# A Minibinder for a TetR-Family Domain, Side Chain by Side Chain

The target was the TetR transcriptional regulator CgmR-like C-terminal domain-containing protein from Stenotrophomonas.

Target sequence: MSRPFPLLSTTEPANVPALASALTEFDRAVQALIAQDPDAYGRFSRAYVTAIFRACLLPPEPGAGTPRGRPDPEVAQALKQWIQAQLQLHPGEGDDHRLTAARRAAHGFWLQSMACPIDGDGQPRAARLLEGLLALTRPL

Starting binder: VTEDDIIEVVYEASIVFERIEDEGKLTPETRRRLHRIMRKFKRFASDLDEEMRRRFRRFLIELMEMMRRFLKRMERNR

Predicted structure:
């Protein structure tokens, strides 16, 4: 699967059809993870966190160039709007402090991956971060 | 150190990163807040009981190291 949120040049406006396609692919990945998850508590938040980390570990697209340090504002806004729509479909997750912390941490990881792309040496570290965030979505 | 303590400090860190993104730069205030949060991660990692240590110690250390690397990158680009 291609990286669903490709880095775009900050000197070029966002490509609206490419953004719509990337969100569609990201949504499909999240829905597949939801469908596989037997635990109703935190199901969306866990899928979102997992999908974000998996997307951040994919190689950058050829010709992407140097990391920009922050996402295109239109990409960031579209992702925020998508998250809000999903939360309406998963009642209680939006108001849950534990699940919110996990989702926001994954968002922060995505922002950092834009500034500091993860290489092969960073993959085991990212996997441990994901494991810990997923543990936060399952109360003891 | 409880699981709720860990959740709260992770939440605090996420708020500070959102502020840095919104401001487009690392201010002295947000830099100080990140350093305080990293000290909490380090203190929590050393204060966990046996079960919590197995579950969260490496996570807290990796979070702290990720934040340290981010701060170094931002200082270079100020």
């Amino acid at each position: 699967m291609s990286r669903p949120f490709p880095l775009l040049s900050t000197t070029e406006p966002a490509n609206v059809p490419a953004l719509a396609s990337a969100l569609t692919e990201f949504d499909r990945a999240v829905q597949a993870l939801i469908a596989q998850d037997p635990d109703a508590y935190g199901r969306f938040s866990r899928a979102y966190v997992t999908a974000i980390f998996r997307a951040c570990l994919l190689p950058p697209e050829p010709g992407a160039g140097t990391p920009r340090g922050r996402p295109d504002p239109e990409v960031a806004q579209a992702l925020k709007q998508w998250i809000q729509a999903q939360l309406q479909l998963h009642p209680g997750e939006g108001d849950d402090h534990r699940l919110t912390a996990a989702r926001r941490a994954a968002h922060g990881f995505w922002l950092q991956s834009m500034a500091c792309p993860i290489d092969g040496d960073g993959q085991p570290r990212a996997a441990r971060l994901l494991e810990g965030l997923l543990a936060l979505t399952r109360p003891l | 150190v409880t699981e709720d303590d860990i959740i709260e400090v992770v939440y605090e860190a996420s708020i500070v990163f959102e502020r840095i993104e919104d401001e487009g730069k690392l201010t002295p205030e947000t830099r100080r807040r990140l350093h305080r949060i990293m000290r909490k991660f380090k203190r929590f990692a050393s204060d966990l009981d046996e079960e919590m240590r197995r579950r969260f110690r490496r996570f807290l250390i990796e979070l702290m190291e990720m934040m340290r690397r981010f701060l170094k990158r931002m200082e270079r680009n100020r």

Nothing here was measured: every structure and binding effect was a computational prediction.

## Along helices 1 and 3

We began with Y11→L in the binder's first helix, where the tyrosine rested against target H97, T100 and A101. Following this substitution, the binder was predicted to bind about as strongly as before. Leucine reached the same residues, so the ring seemed dispensable. The starting design remained the template, the best design so far and the basis for each trial.

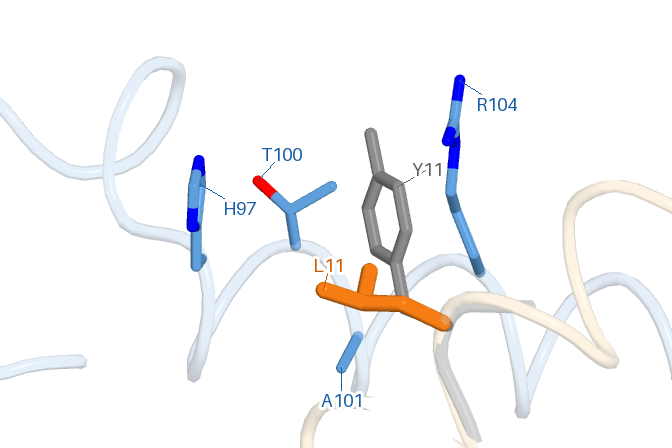
Y11→L beside target H97, T100, A101 and R104, with the old side chain gray, the new one orange and the target's residues blue. Each close-up shows one of several predicted models, with close polar atoms joined by dashes; the text follows the consensus of the predictions, so the two can differ.

Next came D4→H/S14→L/R73→K. D4 grazed target R98, S14 lay against target R104, and R73 touched target A115 and C116, hydrogen-bonding to the A115 backbone. So, variant versus template: the variant was predicted to bind far more weakly. It had no reliable placement on the target. Leucine may have crowded position 14, but we could not separate the substitutions.

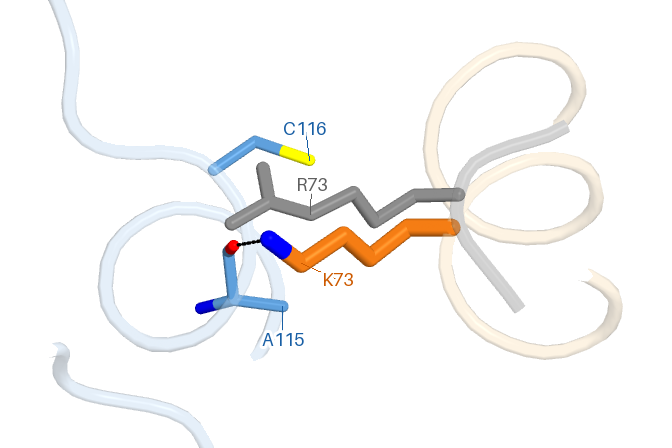
R73→K with target A115 and C116.

In helix 3, F70→Y added a hydroxyl to a ring that leaned on target Q112. The predicted affinity, set against the template, came out about even. Tyrosine also reached target A115, and binder E62 gained a salt bridge to target R125, but neither brought a clear benefit.

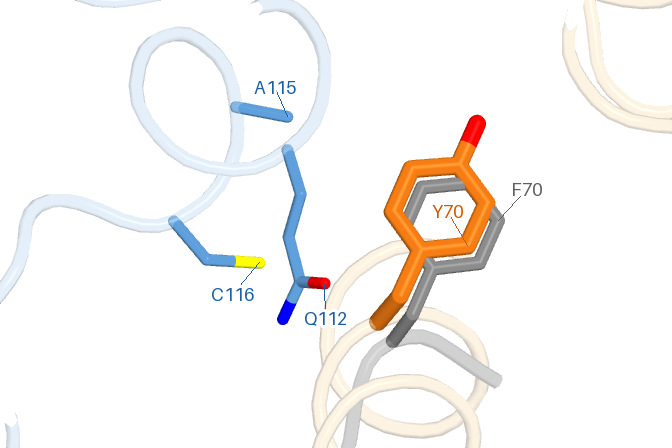
F70→Y with target Q112, A115 and C116.

E8→T shortened a helix 1 side chain that hydrogen-bonded to target H97. Afterward, computed binding was much as before. Threonine made no lasting contact, suggesting that the bond had been worth little, as is common where water competes for polar groups.

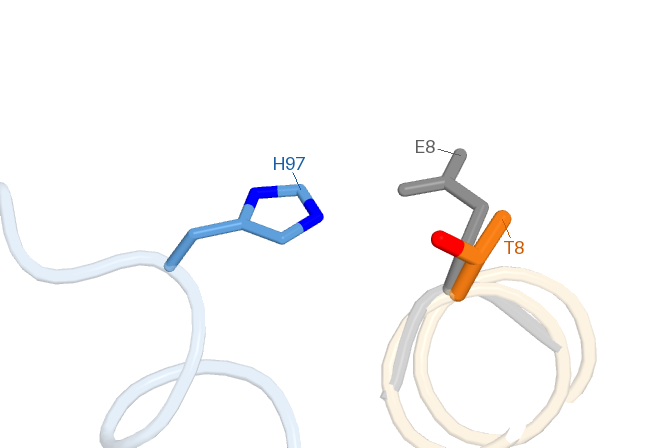
E8→T with target H97.

E62→W replaced a helix 3 glutamate lying against target R125, R128 and L129. Variant versus template, then: the variant was far weaker in the prediction. Its position on the target became uncertain. A bulky, neutral ring was probably a poor substitute for an acid between arginines.

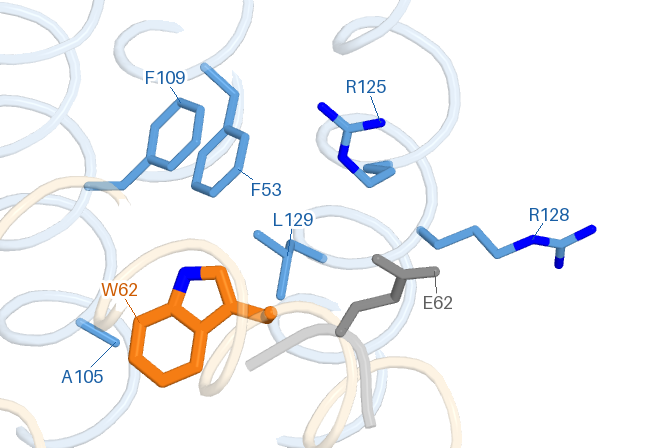
E62→W laid onto the earlier design's pose, with nearby target residues including F109, R125, R128 and L129.

One turn along, M66→L changed a methionine nestled against target F109 and Q112. The modelled affinity came out roughly level with the template's. Leucine kept both contacts, so either hydrophobic side chain apparently served. Elsewhere, binder E62 gained the bridge to target R125, while binder R55 lost its hydrogen bond to the target's A135 backbone.

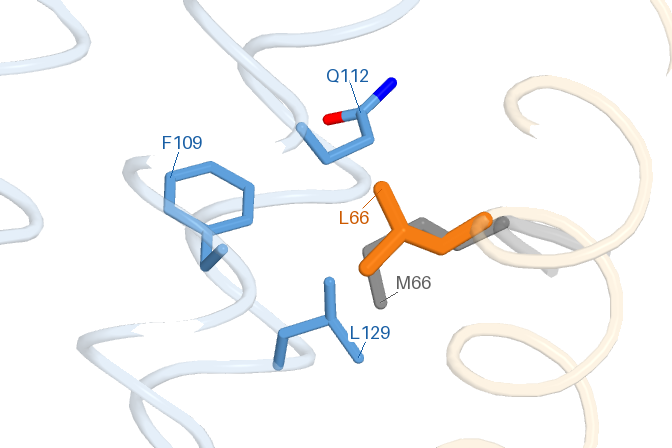
M66→L with target F109, Q112 and L129.

E21→R reversed the charge of a helix 1 residue touching target L111. Following this substitution, predicted binding was far weaker. No dependable arrangement of the complex emerged. Arginine's length, or its positive charge near an arginine-rich surface, may have been responsible.

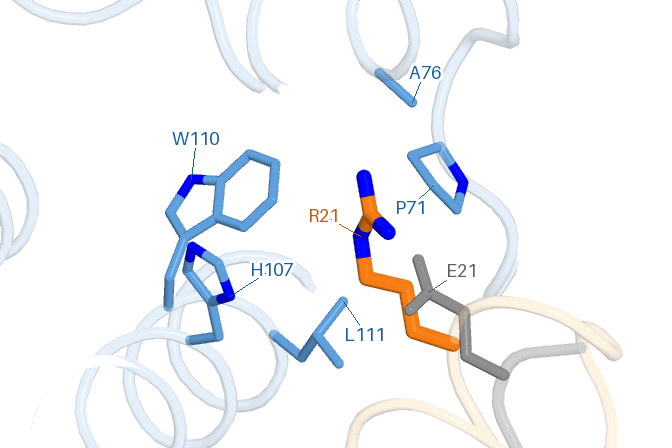
E21→R with target P71, A76, H107, W110 and L111.

Then came E18→M/E21→Q/L63→A. E18 formed a salt bridge with target R104, E21 touched target L111, and L63 sat against target L129. Compared with the template, this variant was expected to bind far more weakly. It could not be placed with confidence. Removing the acids and trimming a hydrophobic contact could each have hurt, in unknown shares.

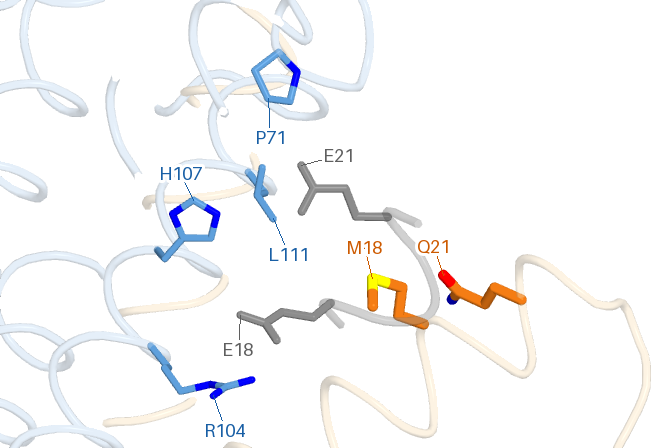
E21→Q and E18→M laid onto the earlier design's pose, with target P71, R104, H107 and L111.

## Helix 3 and the target's C-terminal stretch

R58→K altered an arginine that lay against target R128 despite their like charges. Its computed affinity came out about even with the template's. Lysine still touched R128 and was still positive, so the exchange probably changed little.

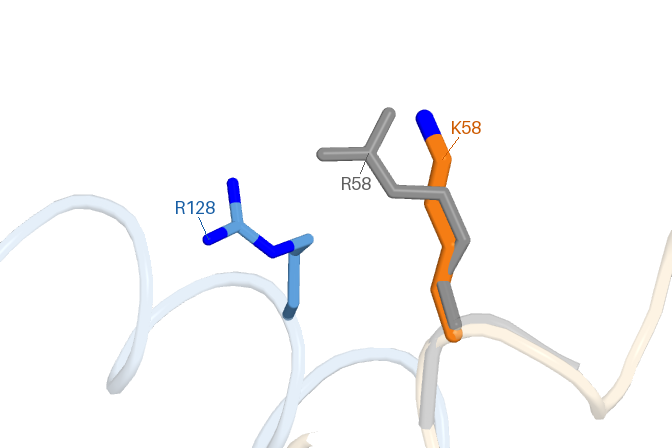
R58→K with target R128.

R69→L removed another positive charge, this one close to target R125. With it gone, the binder was predicted to bind about as strongly as before. Leucine only brushed target Q112. Binder E62 gained the bridge to R125, and binder F56 lost touch with target A135. Relieving this repulsion was apparently not enough to help.

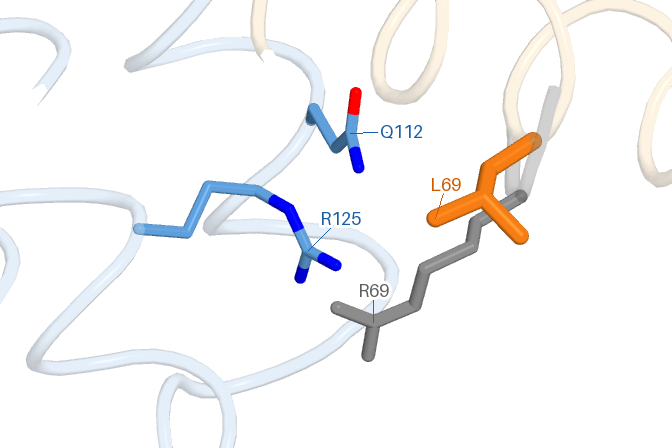
R69→L with target Q112 and R125.

R55→L replaced an arginine that hydrogen-bonded to the backbone of target A135 and R138 and rested on target L140. So, variant versus template: predicted binding was plainly weaker. The model gave no trustworthy binding position. Arginine can donate hydrogen bonds to backbone carbonyls where a helix ends and leucine cannot, which likely explained the loss.

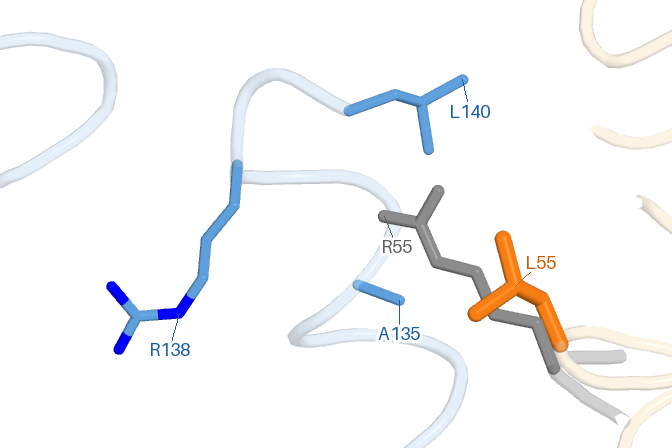
R55→L with target A135, R138 and L140.

E65→Y changed a residue with no persistent target contact. The variant's predicted affinity, set against the template, came out clearly ahead. Tyrosine lay against target R125, binder E62 bridged to that arginine, and binder R69 was no longer close to it, while binder F56 lost target A135. We had seen those secondary shifts without benefit, so the likeliest cause was the ring itself, since aromatic faces pair well with arginine. This variant became the template.

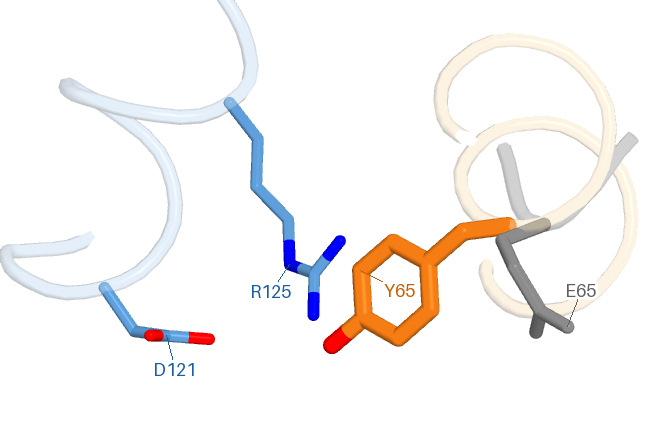
E65→Y with target D121 and R125.

M74→T, near the end of helix 3, also changed a residue without a lasting target contact. Following it, the binder was predicted to bind more weakly. Threonine made no stable contact either, so the contacts did not explain this. Its lower helix propensity was one possibility.

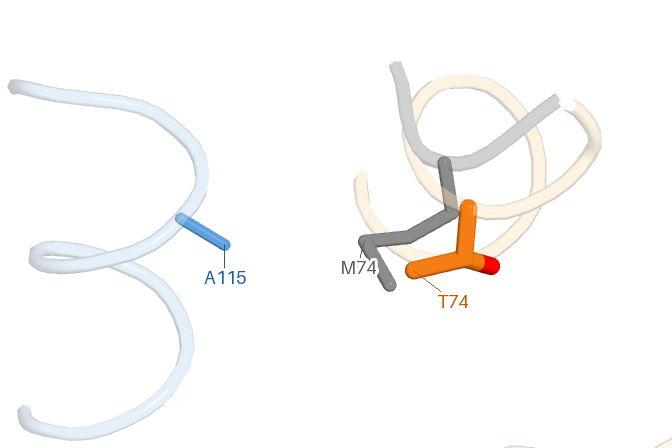
M74→T with target A115.

## Across the two-helix face

E3→Y/E21→D/E62→Q changed glutamates on both helices. In this template, E3 formed a salt bridge with target R98 and touched target L140, E21 hydrogen-bonded to target H107 and touched target L111, and E62 bridged to target R125 and R128. Against the template, the variant's computed binding was far weaker. Its docking was left unresolved. Lost charge pairing was a plausible cause, though no substitution was isolated.

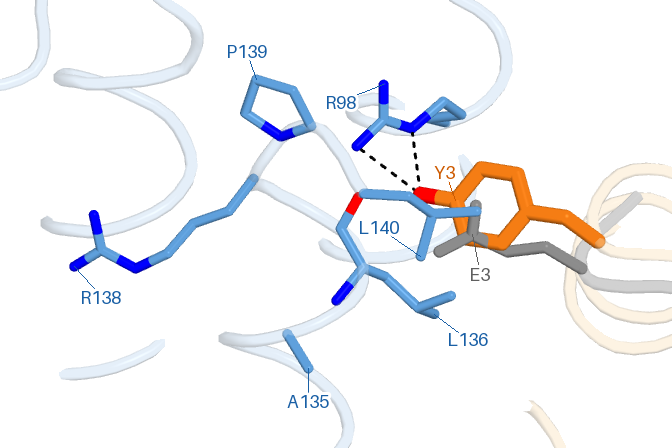
E3→Y with nearby target residues including R98, R138 and L140.

S14→A removed the hydroxyl from a serine that touched and hydrogen-bonded to target R104. The modelled affinity came out clearly ahead of the template's. Alanine stayed against R104, which now hydrogen-bonded to binder Y11. A small, helix-favoring residue probably suited this spot, with the arginine finding a partner elsewhere. We carried A14 forward.

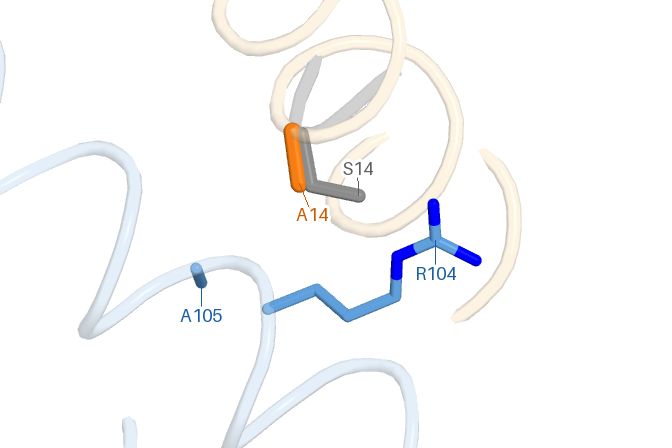
S14→A with target R104 and A105.

M66→K put a charge where methionine touched target F109 and Q112, its backbone hydrogen-bonding to the latter. After this substitution, predicted binding was far weaker. The binder had no well-defined place on the target. Since leucine had been tolerated, the likely problem was burying a charge beside the phenylalanine.

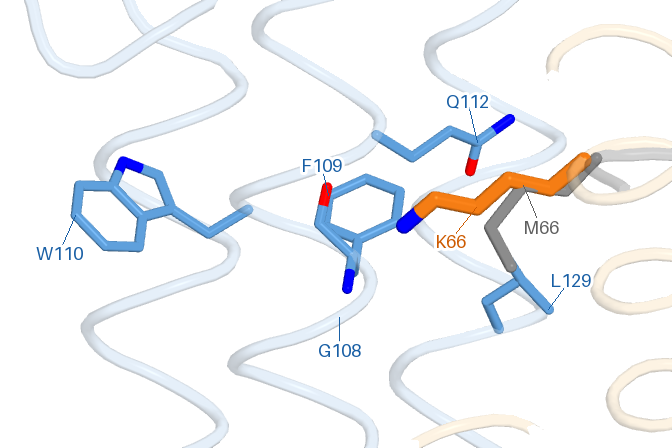
M66→K laid onto the earlier design's pose, with nearby target residues including F109, Q112 and L129.

Next we considered Y11→L/F56→Y/F70→Y. Y11 touched target H97 and A101 and hydrogen-bonded to target R104, F56 rested on target L136, and F70 lay against target Q112 and A115. So, variant versus template: the variant was predicted to bind plainly tighter, and it became the template.

L11 kept only A101, Y56 stayed on L136, and Y70 extended to target C116. Binder I7 gained target H97, binder V10 and F59 lost L136, and binder R73 lost its bond to the A115 backbone. Y11→L and F70→Y had each been neutral on the starting design, but F56→Y was never tried alone, so we could credit only the combination.

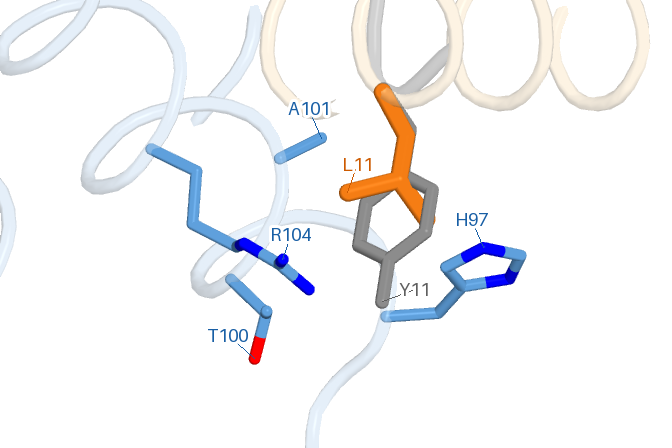
Y11→L with target H97, T100, A101 and R104.

In E3→P/E21→S/E51→L, the outgoing E3 paired with target R98 and touched target L140, E21 engaged target H107 and L111, and E51 skimmed L140. The expected affinity came out plainly behind the template's. Proline only grazed R98 and L140, serine kept L111 without the H107 hydrogen bond, and leucine made no consistent contact. Binder F17 gained target Q112, but the lost polar interactions may together have outweighed that.

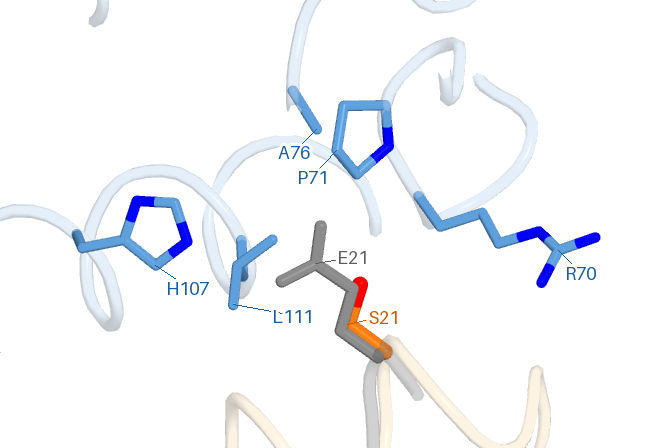
E21→S with target R70, P71, A76, H107 and L111.

I15→D placed an acid where isoleucine had only glancing contact with target R104. Following it, the binder was predicted to bind about as strongly as before. Aspartate formed a salt bridge with R104, binder E21 formed one with target K80, and binder R73 regained its bond to the target's A115 backbone. The cost of shedding water may have offset these gains, and the template stayed unchanged.

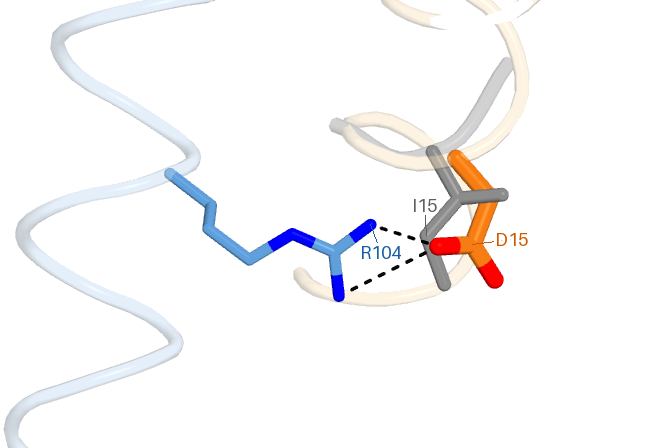
I15→D with target R104.

## The whole interface

The best design carried Y11→L/S14→A/F56→Y/E65→Y/F70→Y. It was predicted to bind far more strongly than the starting design, with a confidently modelled interface.

Final binder: VTEDDIIEVVLEAAIVFERIEDEGKLTPETRRRLHRIMRKFKRFASDLDEEMRRRYRRFLIELMYMMRRYLKRMERNR

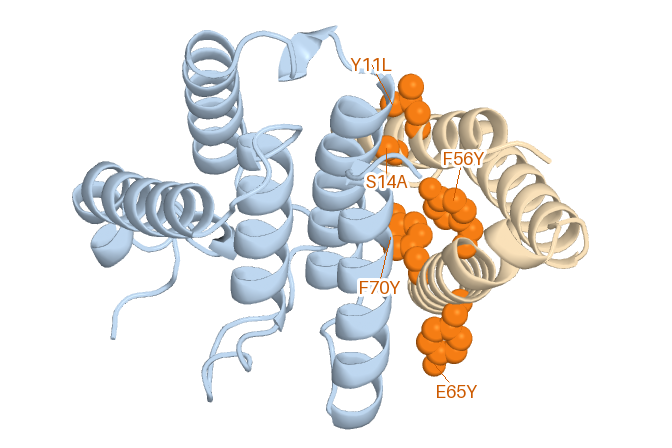
The final complex, with the target pale blue, the binder pale orange and the side chains that differ from the start as orange spheres.

The predictions favored glutamates facing the target's basic and polar residues: binder E3 at R98, E18 at R104, E21 at H107, and E62 between R125 and R128. The evidence for E3 and E18 came only from contacts and combined substitutions. They also favored binder R55 against the target's backbone at A135 and R138, a small alanine at binder position 14, and a tyrosine at 65 against target R125.

Hydrophobic and aromatic side chains filled in the modelled interface: binder V10 and L11 on target A101, Y56 on L136, F59 and L63 on L129, and Y70 along Q112, A115 and C116. Position 66 accepted methionine or leucine, although it was not among the final design's main contacts.

The predictions argued against arginine at binder position 21, leucine at 55, tryptophan at 62, lysine at 66 and threonine at 74. They also gave little reward for simply adding a salt bridge or removing a like charge.